# Antibody substitutions against a Pseudomonas thioesterase

Our target is a thioesterase from Pseudomonas: MSNKVERPSRDEFRRFNRMPTRWGDHDSYGHVNNVVYYSYCESAITAFLVEQGTLDIASSPVIGLIVNSSCTYFAPICFPDQVTVGMRISHLGNSSARYELALFRNDEHEAAAAAHIVYVYVDRASNTSLPIPQTVRTALASITD

Our starting antibody Fv, numbered sequentially along each chain: VH: QVQLQESGPGLVKPSETLSLTCTVSGFPVSLNFWHWVRQAPGKGLEWLGVIDPQEETTYNTPFTSRLTISVDTSKNQFSLKLSSVTAADTAVYYCARIGRGYFDHWGQGTLVTVSS VL: EIVLTQSPDFQSVTPKEKVTITCRASQSIGKYLHWYQQKPDQSPKLLIKHASTLQSGIPSRFSGSGSGTDFTLTINSLEAEDAATYYCQQFKNTRITFGQGTKLEIK

Folding the sequences together gives this model.
Amino acid sequence: MSNKVERPSRDEFRRFNRMPTRWGDHDSYGHVNNVVYYSYCESAITAFLVEQGTLDIASSPVIGLIVNSSCTYFAPICFPDQVTVGMRISHLGNSSARYELALFRNDEHEAAAAAHIVYVYVDRASNTSLPIPQTVRTALASITD
Amino acid sequence: QVQLQESGPGLVKPSETLSLTCTVSGFPVSLNFWHWVRQAPGKGLEWLGVIDPQEETTYNTPFTSRLTISVDTSKNQFSLKLSSVTAADTAVYYCARIGRGYFDHWGQGTLVTVSS
Amino acid sequence: EIVLTQSPDFQSVTPKEKVTITCRASQSIGKYLHWYQQKPDQSPKLLIKHASTLQSGIPSRFSGSGSGTDFTLTINSLEAEDAATYYCQQFKNTRITFGQGTKLEIK
């Protein structure tokens, strides 16, 4: 049985970040390397958390670690496409959050790729799981369905 | 459960600004894509524009210089302003919500007549 | 800009007949085409989404087909209540367009 990911549309997401493609991101086949799609997603998540004032990478005792992720590809992205990353939260647990993301080329309404990323919040020193800090929880809740 | 209701003056003088409000119930206005569509008497449907959850707008090309769509989260409303109207802007104006590329909710529509 | 052209503009129809309405896109839109029915003094009503998926609550006499540039709405046994204007709509890109409409009237 196939768990086929359906191609999402822009209106399924709650927050958007734009980023340019880079010439150096191409692989030898003339498309943006699939690994780079993942970096677009992480960049968008980080930008969101920084804008909400909830991410202090240098000094926070509680950090989010990625414990699961996937990406499904529907169409290639090529330089000089502009990428828009749409995001929302599909699950907000006590110590974990699941992002749903999509990559949109230029002005296209349907996604070129769809992804999910699961974070678990942990103590930086011990790596034991902790509740999501309240300021982070408030930011995540603002894009939760 | 989501409901949309247009409100505003039914008569606007030429050269003035047409202003309409859509009241949204059953869903936060800050979390979706909200559209305006109009229909001149005896004519087809014409898409005007959209506002997204970050309040960024996309307008149909003929309206880019005259149209403003905005959101008021405190009243759970979004609005349309169309400046410098003429008789050609006489139409029924609909607010609408999109779902996966199609309009799944429409307001009842409100007729706006542009006349002296 | 993606232009949708419907055919015919107007059709006089007899109950129980099969009716076909076409919509042609100026460039490929995949299956991202939707059909609406509009009766006088009413808001448009969604009939078919994504070219061929029937909306919940719509009678099975309605069907849609096509992909790319050519799309068809079919009413397989016309009823009197189906007298209305029908519109196709696309949303492949961030800008939406509608077809010009097809008016069906009962003879």

Every structure and binding outcome here comes from prediction, not measurement.

## Heavy-chain G101K

Heavy-chain G101K versus the reference, our best design so far and for now the starting one: predicted weaker. Gly101 sits in CDR-H3, just brushing the target's Asp11 and His109. Lysine puts a long, charged side chain where there was none, so crowding is plausible. But the mutant has no reliable docked structure in which to check that, and we keep glycine.

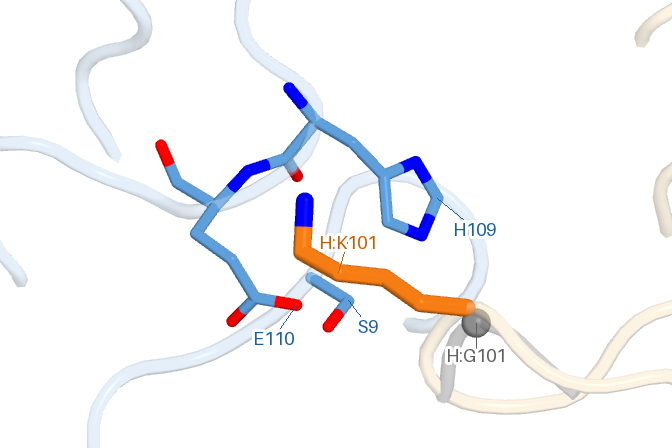
Heavy-chain G101K is laid onto the reference pose, with the old residue gray, the new one orange, and target Ser9, His109 and Glu110 blue. Only one of the repeated predictions is pictured each time, with dashes for its possible hydrogen bonds; only those that persist from model to model count as bonds in the text.

## Heavy-chain Q54D

Note that heavy-chain Q54D is expected to weaken the complex. Gln54, in CDR-H2, lies against Arg15 and Phe16 on a target strand and hydrogen-bonds to the Phe16 backbone. Aspartate is shorter and lacks glutamine's amide donor, so it may be unable to make that bond. This is only an inference, because the mutant's placement is uncertain. Glutamine stays.

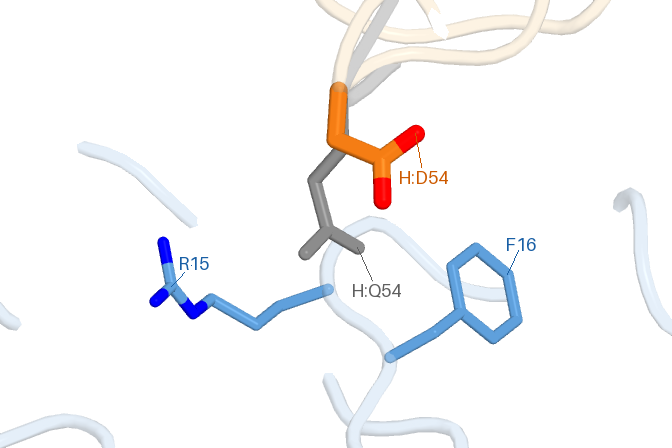
Heavy-chain Q54D is overlaid on the reference pose beside target Arg15 and Phe16.

## Heavy-chain P53H

The modelled interaction of the heavy-chain P53H mutant loses strength against the reference. Pro53, also in CDR-H2, rests against the target's Arg14. Histidine is bulkier and releases proline's restraint on the backbone, and either change could spoil the fit. Without a trustworthy pose we cannot tell which matters. We keep proline.

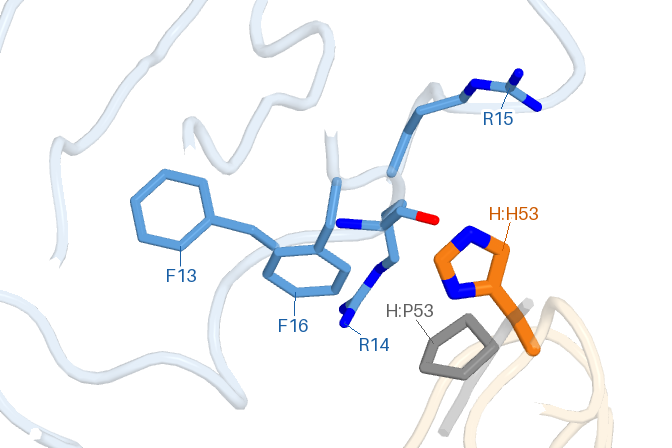
Heavy-chain P53H is superimposed on the reference pose with target Phe13, Arg14, Arg15 and Phe16.

## Heavy-chain I98T

Heavy-chain I98T versus the reference: predicted much stronger. In CDR-H3, Ile98 presses a hydrocarbon side chain against the target's charged Asp11. Threonine is also branched, but it carries a hydroxyl, and it hydrogen-bonds to that aspartate.

Meanwhile, heavy-chain Gly99 loses its backbone hydrogen bond to the same residue. Giving the carboxylate a polar partner in place of a greasy one apparently more than repays that loss. This mutant becomes the reference.

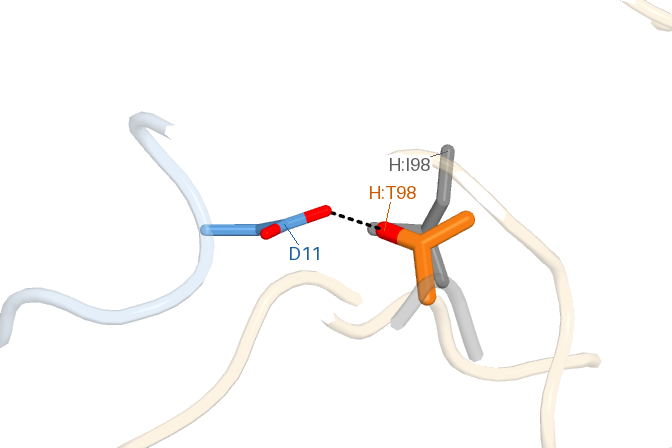
Heavy-chain I98T is shown with target Asp11.

## Heavy-chain R100K with light-chain F91Y and N93T

Together, heavy-chain R100K and light-chain F91Y and N93T are expected to strengthen the complex. Yet look how little changes. In CDR-H3, Lys100 does what arginine did: it forms salt bridges with the target's Glu6 and Glu12, leans on Glu12, and hydrogen-bonds to Asp11 through its own backbone. Either positive side chain complements this acidic patch.

In CDR-L3, Tyr91 lies against the target's His109 as phenylalanine did, and Thr93, like asparagine, only grazes the target loop around Asp107. These contacts don't explain the gain, and we cannot credit any single substitution. All three go into the reference.

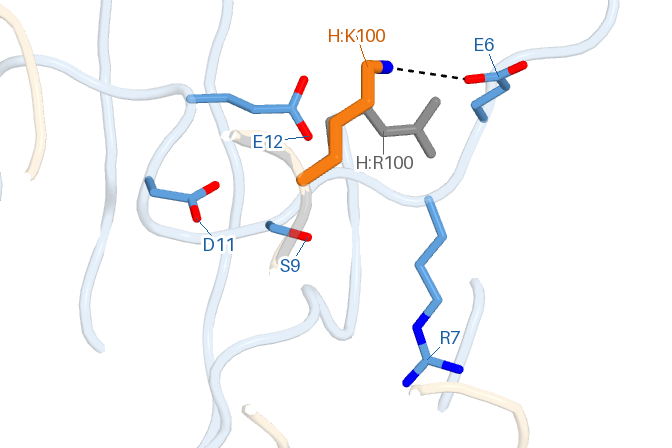
Heavy-chain R100K appears with target Glu6, Arg7, Ser9, Asp11 and Glu12.

## Heavy-chain F33Y, T98R and G101L

With heavy-chain F33Y, T98R and G101L, the predicted interaction loses a great deal of strength. In the reference, Phe33 of CDR-H1 nestles against the target's Arg10, Asp11 and Phe16. Heavy-chain Thr98 hydrogen-bonds to that aspartate, and by now so does the backbone of heavy-chain Gly101.

All three substitutions therefore add bulk around the same target residue, and they may overfill the space. The mutant cannot be placed with confidence, nor can we apportion the blame. The reference stands.

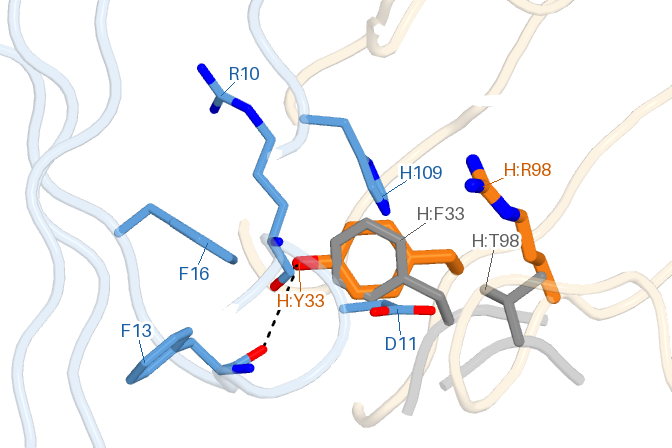
Heavy-chain F33Y and T98R are drawn with target Arg10, Asp11, Phe13, Phe16 and His109.

## Heavy-chain L31E

Heavy-chain L31E versus the reference: computed to be weaker. Leu31, in CDR-H1, lies along the target's Arg14 and hydrogen-bonds to it through the leucine backbone. Glutamate keeps the packing but trades that bond for a salt bridge. Elsewhere, light-chain Thr94 gains a backbone-to-backbone hydrogen bond with the target's Asp107.

That sounds attractive, and the contacts offer no clear reason for the loss. Perhaps the salt bridge does not repay the cost of drawing glutamate out of water. We keep leucine.

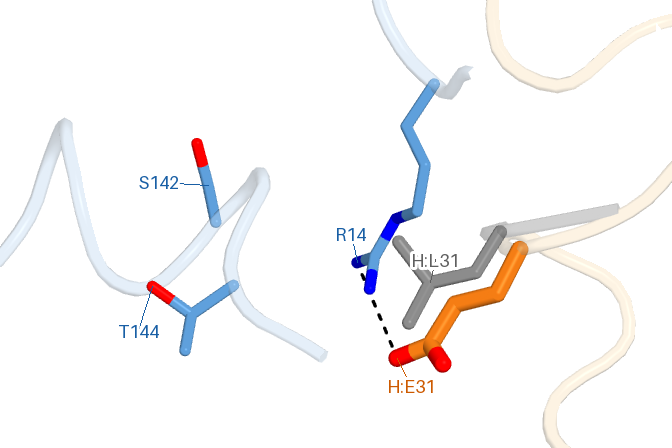
Heavy-chain L31E is shown with target Arg14, Ser142 and Thr144.

## Heavy-chain D52N

Note that heavy-chain D52N is expected to leave the complex about as strong as before. Asp52, in CDR-H2, only skims the target's Phe16, and asparagine does likewise. The shape is similar, and the charge seems to matter little here. The reference retains aspartate.

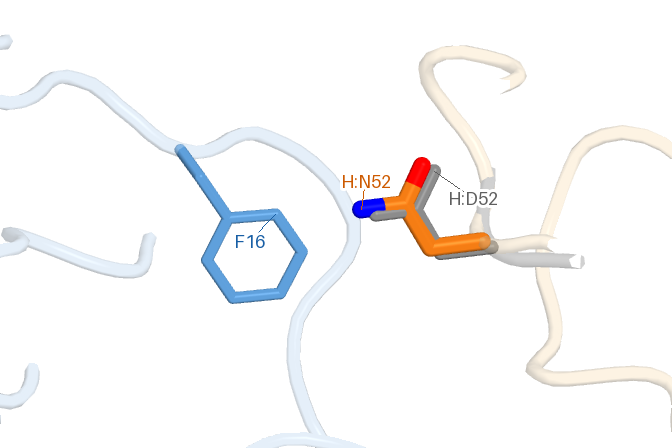
Heavy-chain D52N appears beside target Phe16.

## Heavy-chain L31I and G101D with light-chain Y91K

The mutant combining heavy-chain L31I and G101D with light-chain Y91K falls far below the reference in predicted strength. In the reference, these positions meet the target's Arg14, Asp11 and His109, respectively. For the mutant, we have no dependable binding geometry.

Isoleucine moves a branch closer to the backbone, aspartate could bring negative charge up against the target's Asp11, and lysine removes an aromatic surface. Any of these might hurt, but this mutant doesn't separate them. None is carried forward.

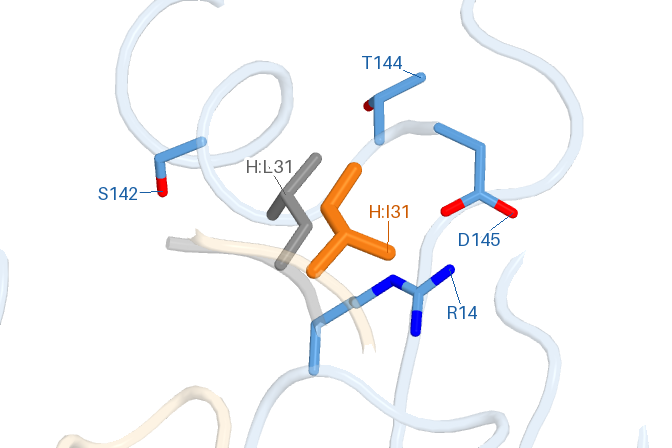
Heavy-chain L31I is laid onto the reference pose with target Arg14, Ser142, Thr144 and Asp145.

## Light-chain I96F

Light-chain I96F versus the reference: predicted stronger. Ile96, in CDR-L3, makes no consistent contact with the target, whereas phenylalanine reaches the target's His109 and settles against it.

Its neighbours adjust too. Light-chain Tyr91 shifts from the target's His109 to Glu110. Light-chain Thr94 exchanges its packing against the target's Asp107 for a backbone-to-backbone hydrogen bond, and also meets the target's Arg10. The larger, flat ring probably suits the histidine, though these adjustments may contribute. This mutant becomes the reference.

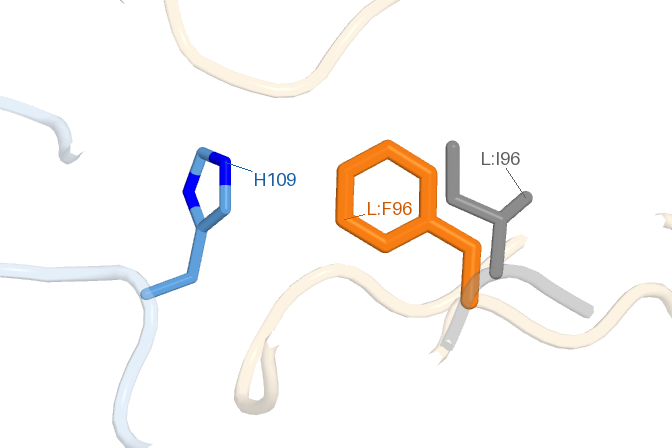
Light-chain I96F is shown with target His109.

## Heavy-chain G101H

We expect heavy-chain G101H, as modelled, to weaken the complex. Histidine keeps glycine's backbone hydrogen bond to the target's Asp11 and adds contact with Ser9, while light-chain Thr94 again rests on the target's Asp107.

But look next door. Heavy-chain Lys100 loses its backbone hydrogen bond to the target's Asp11 and its salt bridge with Glu12. Making room for the ring seems to disturb CDR-H3, so glycine stays.

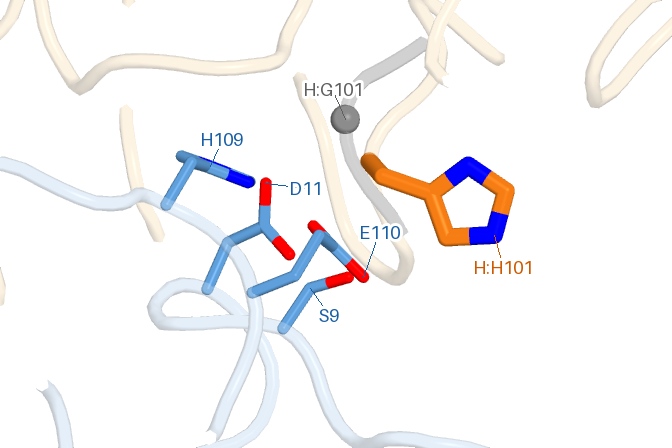
Heavy-chain G101H is drawn with target Ser9, Asp11, His109 and Glu110.

## Heavy-chain L31S

The modelled interaction of the heavy-chain L31S mutant roughly keeps the strength of the reference. Leucine's packing and backbone hydrogen bond with the target's Arg14 give way to a hydrogen bond from serine's side chain. A small hydroxyl group apparently makes a fair exchange here. With no clear gain, we keep leucine.

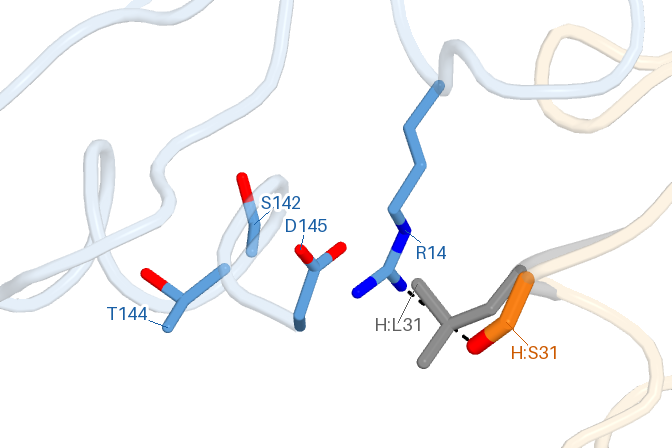
Heavy-chain L31S appears with target Arg14, Ser142, Thr144 and Asp145.

## Heavy-chain N32S

Heavy-chain N32S versus the reference: predicted about equivalent. Asn32, in CDR-H1, hydrogen-bonds to the target's Arg14, while the shorter serine holds no stable contact. That bond seems dispensable, perhaps because the arginine has other heavy-chain partners. Asparagine remains in the reference.

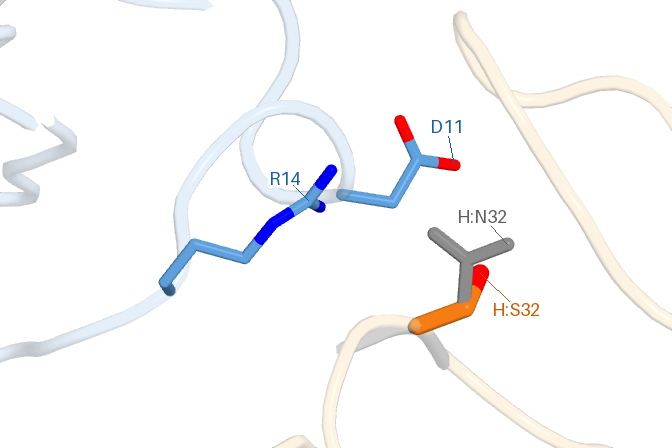
Heavy-chain N32S is shown with target Asp11 and Arg14.

## Heavy-chain G101R

Note that heavy-chain G101R is expected to weaken the complex greatly. Arginine keeps the backbone hydrogen bond to the target's Asp11. It also forms salt bridges with the target's Glu6, Glu12 and Glu110, hydrogen-bonds to the Arg7 backbone and lies against Ser9. Heavy-chain Thr98 and light-chain Thr94 gain packing as well.

Yet, just as with histidine, heavy-chain Lys100 loses its backbone bond to the target's Asp11 and its salt bridge with Glu12. Arginine may be displacing its neighbour from the acidic patch, although the contacts alone don't account for so large a drop. We keep glycine.

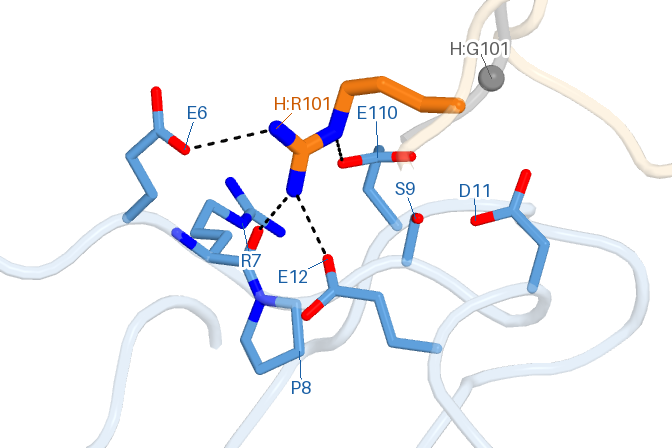
Heavy-chain G101R is drawn with target Glu6, Arg7, Pro8, Ser9, Asp11, Glu12 and Glu110.

## Heavy-chain I98T and R100K with light-chain F91Y, N93T and I96F

Our best design overall carries these five substitutions and is predicted to bind far more strongly than the start, with a confidently modelled interface.

Here is its sequence: VH: QVQLQESGPGLVKPSETLSLTCTVSGFPVSLNFWHWVRQAPGKGLEWLGVIDPQEETTYNTPFTSRLTISVDTSKNQFSLKLSSVTAADTAVYYCARTGKGYFDHWGQGTLVTVSS VL: EIVLTQSPDFQSVTPKEKVTITCRASQSIGKYLHWYQQKPDQSPKLLIKHASTLQSGIPSRFSGSGSGTDFTLTINSLEAEDAATYYCQQYKTTRFTFGQGTKLEIK

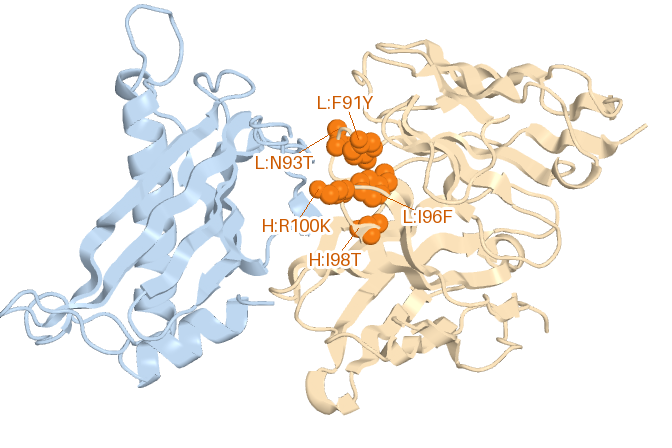
The whole final complex shows the target in pale blue and the antibody in pale orange, with side chains that differ from the start as orange spheres.

So what does this target want? Around its Asp11 and Glu12, the predictions favor a compact, polar CDR-H3: a small hydrogen-bonding threonine at heavy-chain 98, a positive side chain at 100, and glycine at 101. Heavy-chain Phe33 supplies aromatic packing alongside, though it is never varied alone.

Along the target strand from Arg14 to Arg18, they favor keeping the rigid heavy-chain Pro53 and the amide of Gln54, while the untested heavy-chain Glu56 provides a salt bridge. Heavy-chain 31 and 32 each tolerate serine, and 52 tolerates asparagine.

At the target loop from Asp107 to Glu110, they favor an aromatic ring at light-chain 96 against the target's His109. Light-chain Tyr32 and Tyr91 add packing, and light-chain Lys92 and Thr94 pair backbone to backbone with the loop.

The predictions argue against glutamate at heavy-chain 31, histidine at 53, aspartate at 54 and, above all, a large side chain at 101, where new contacts can come at the expense of a neighbour's.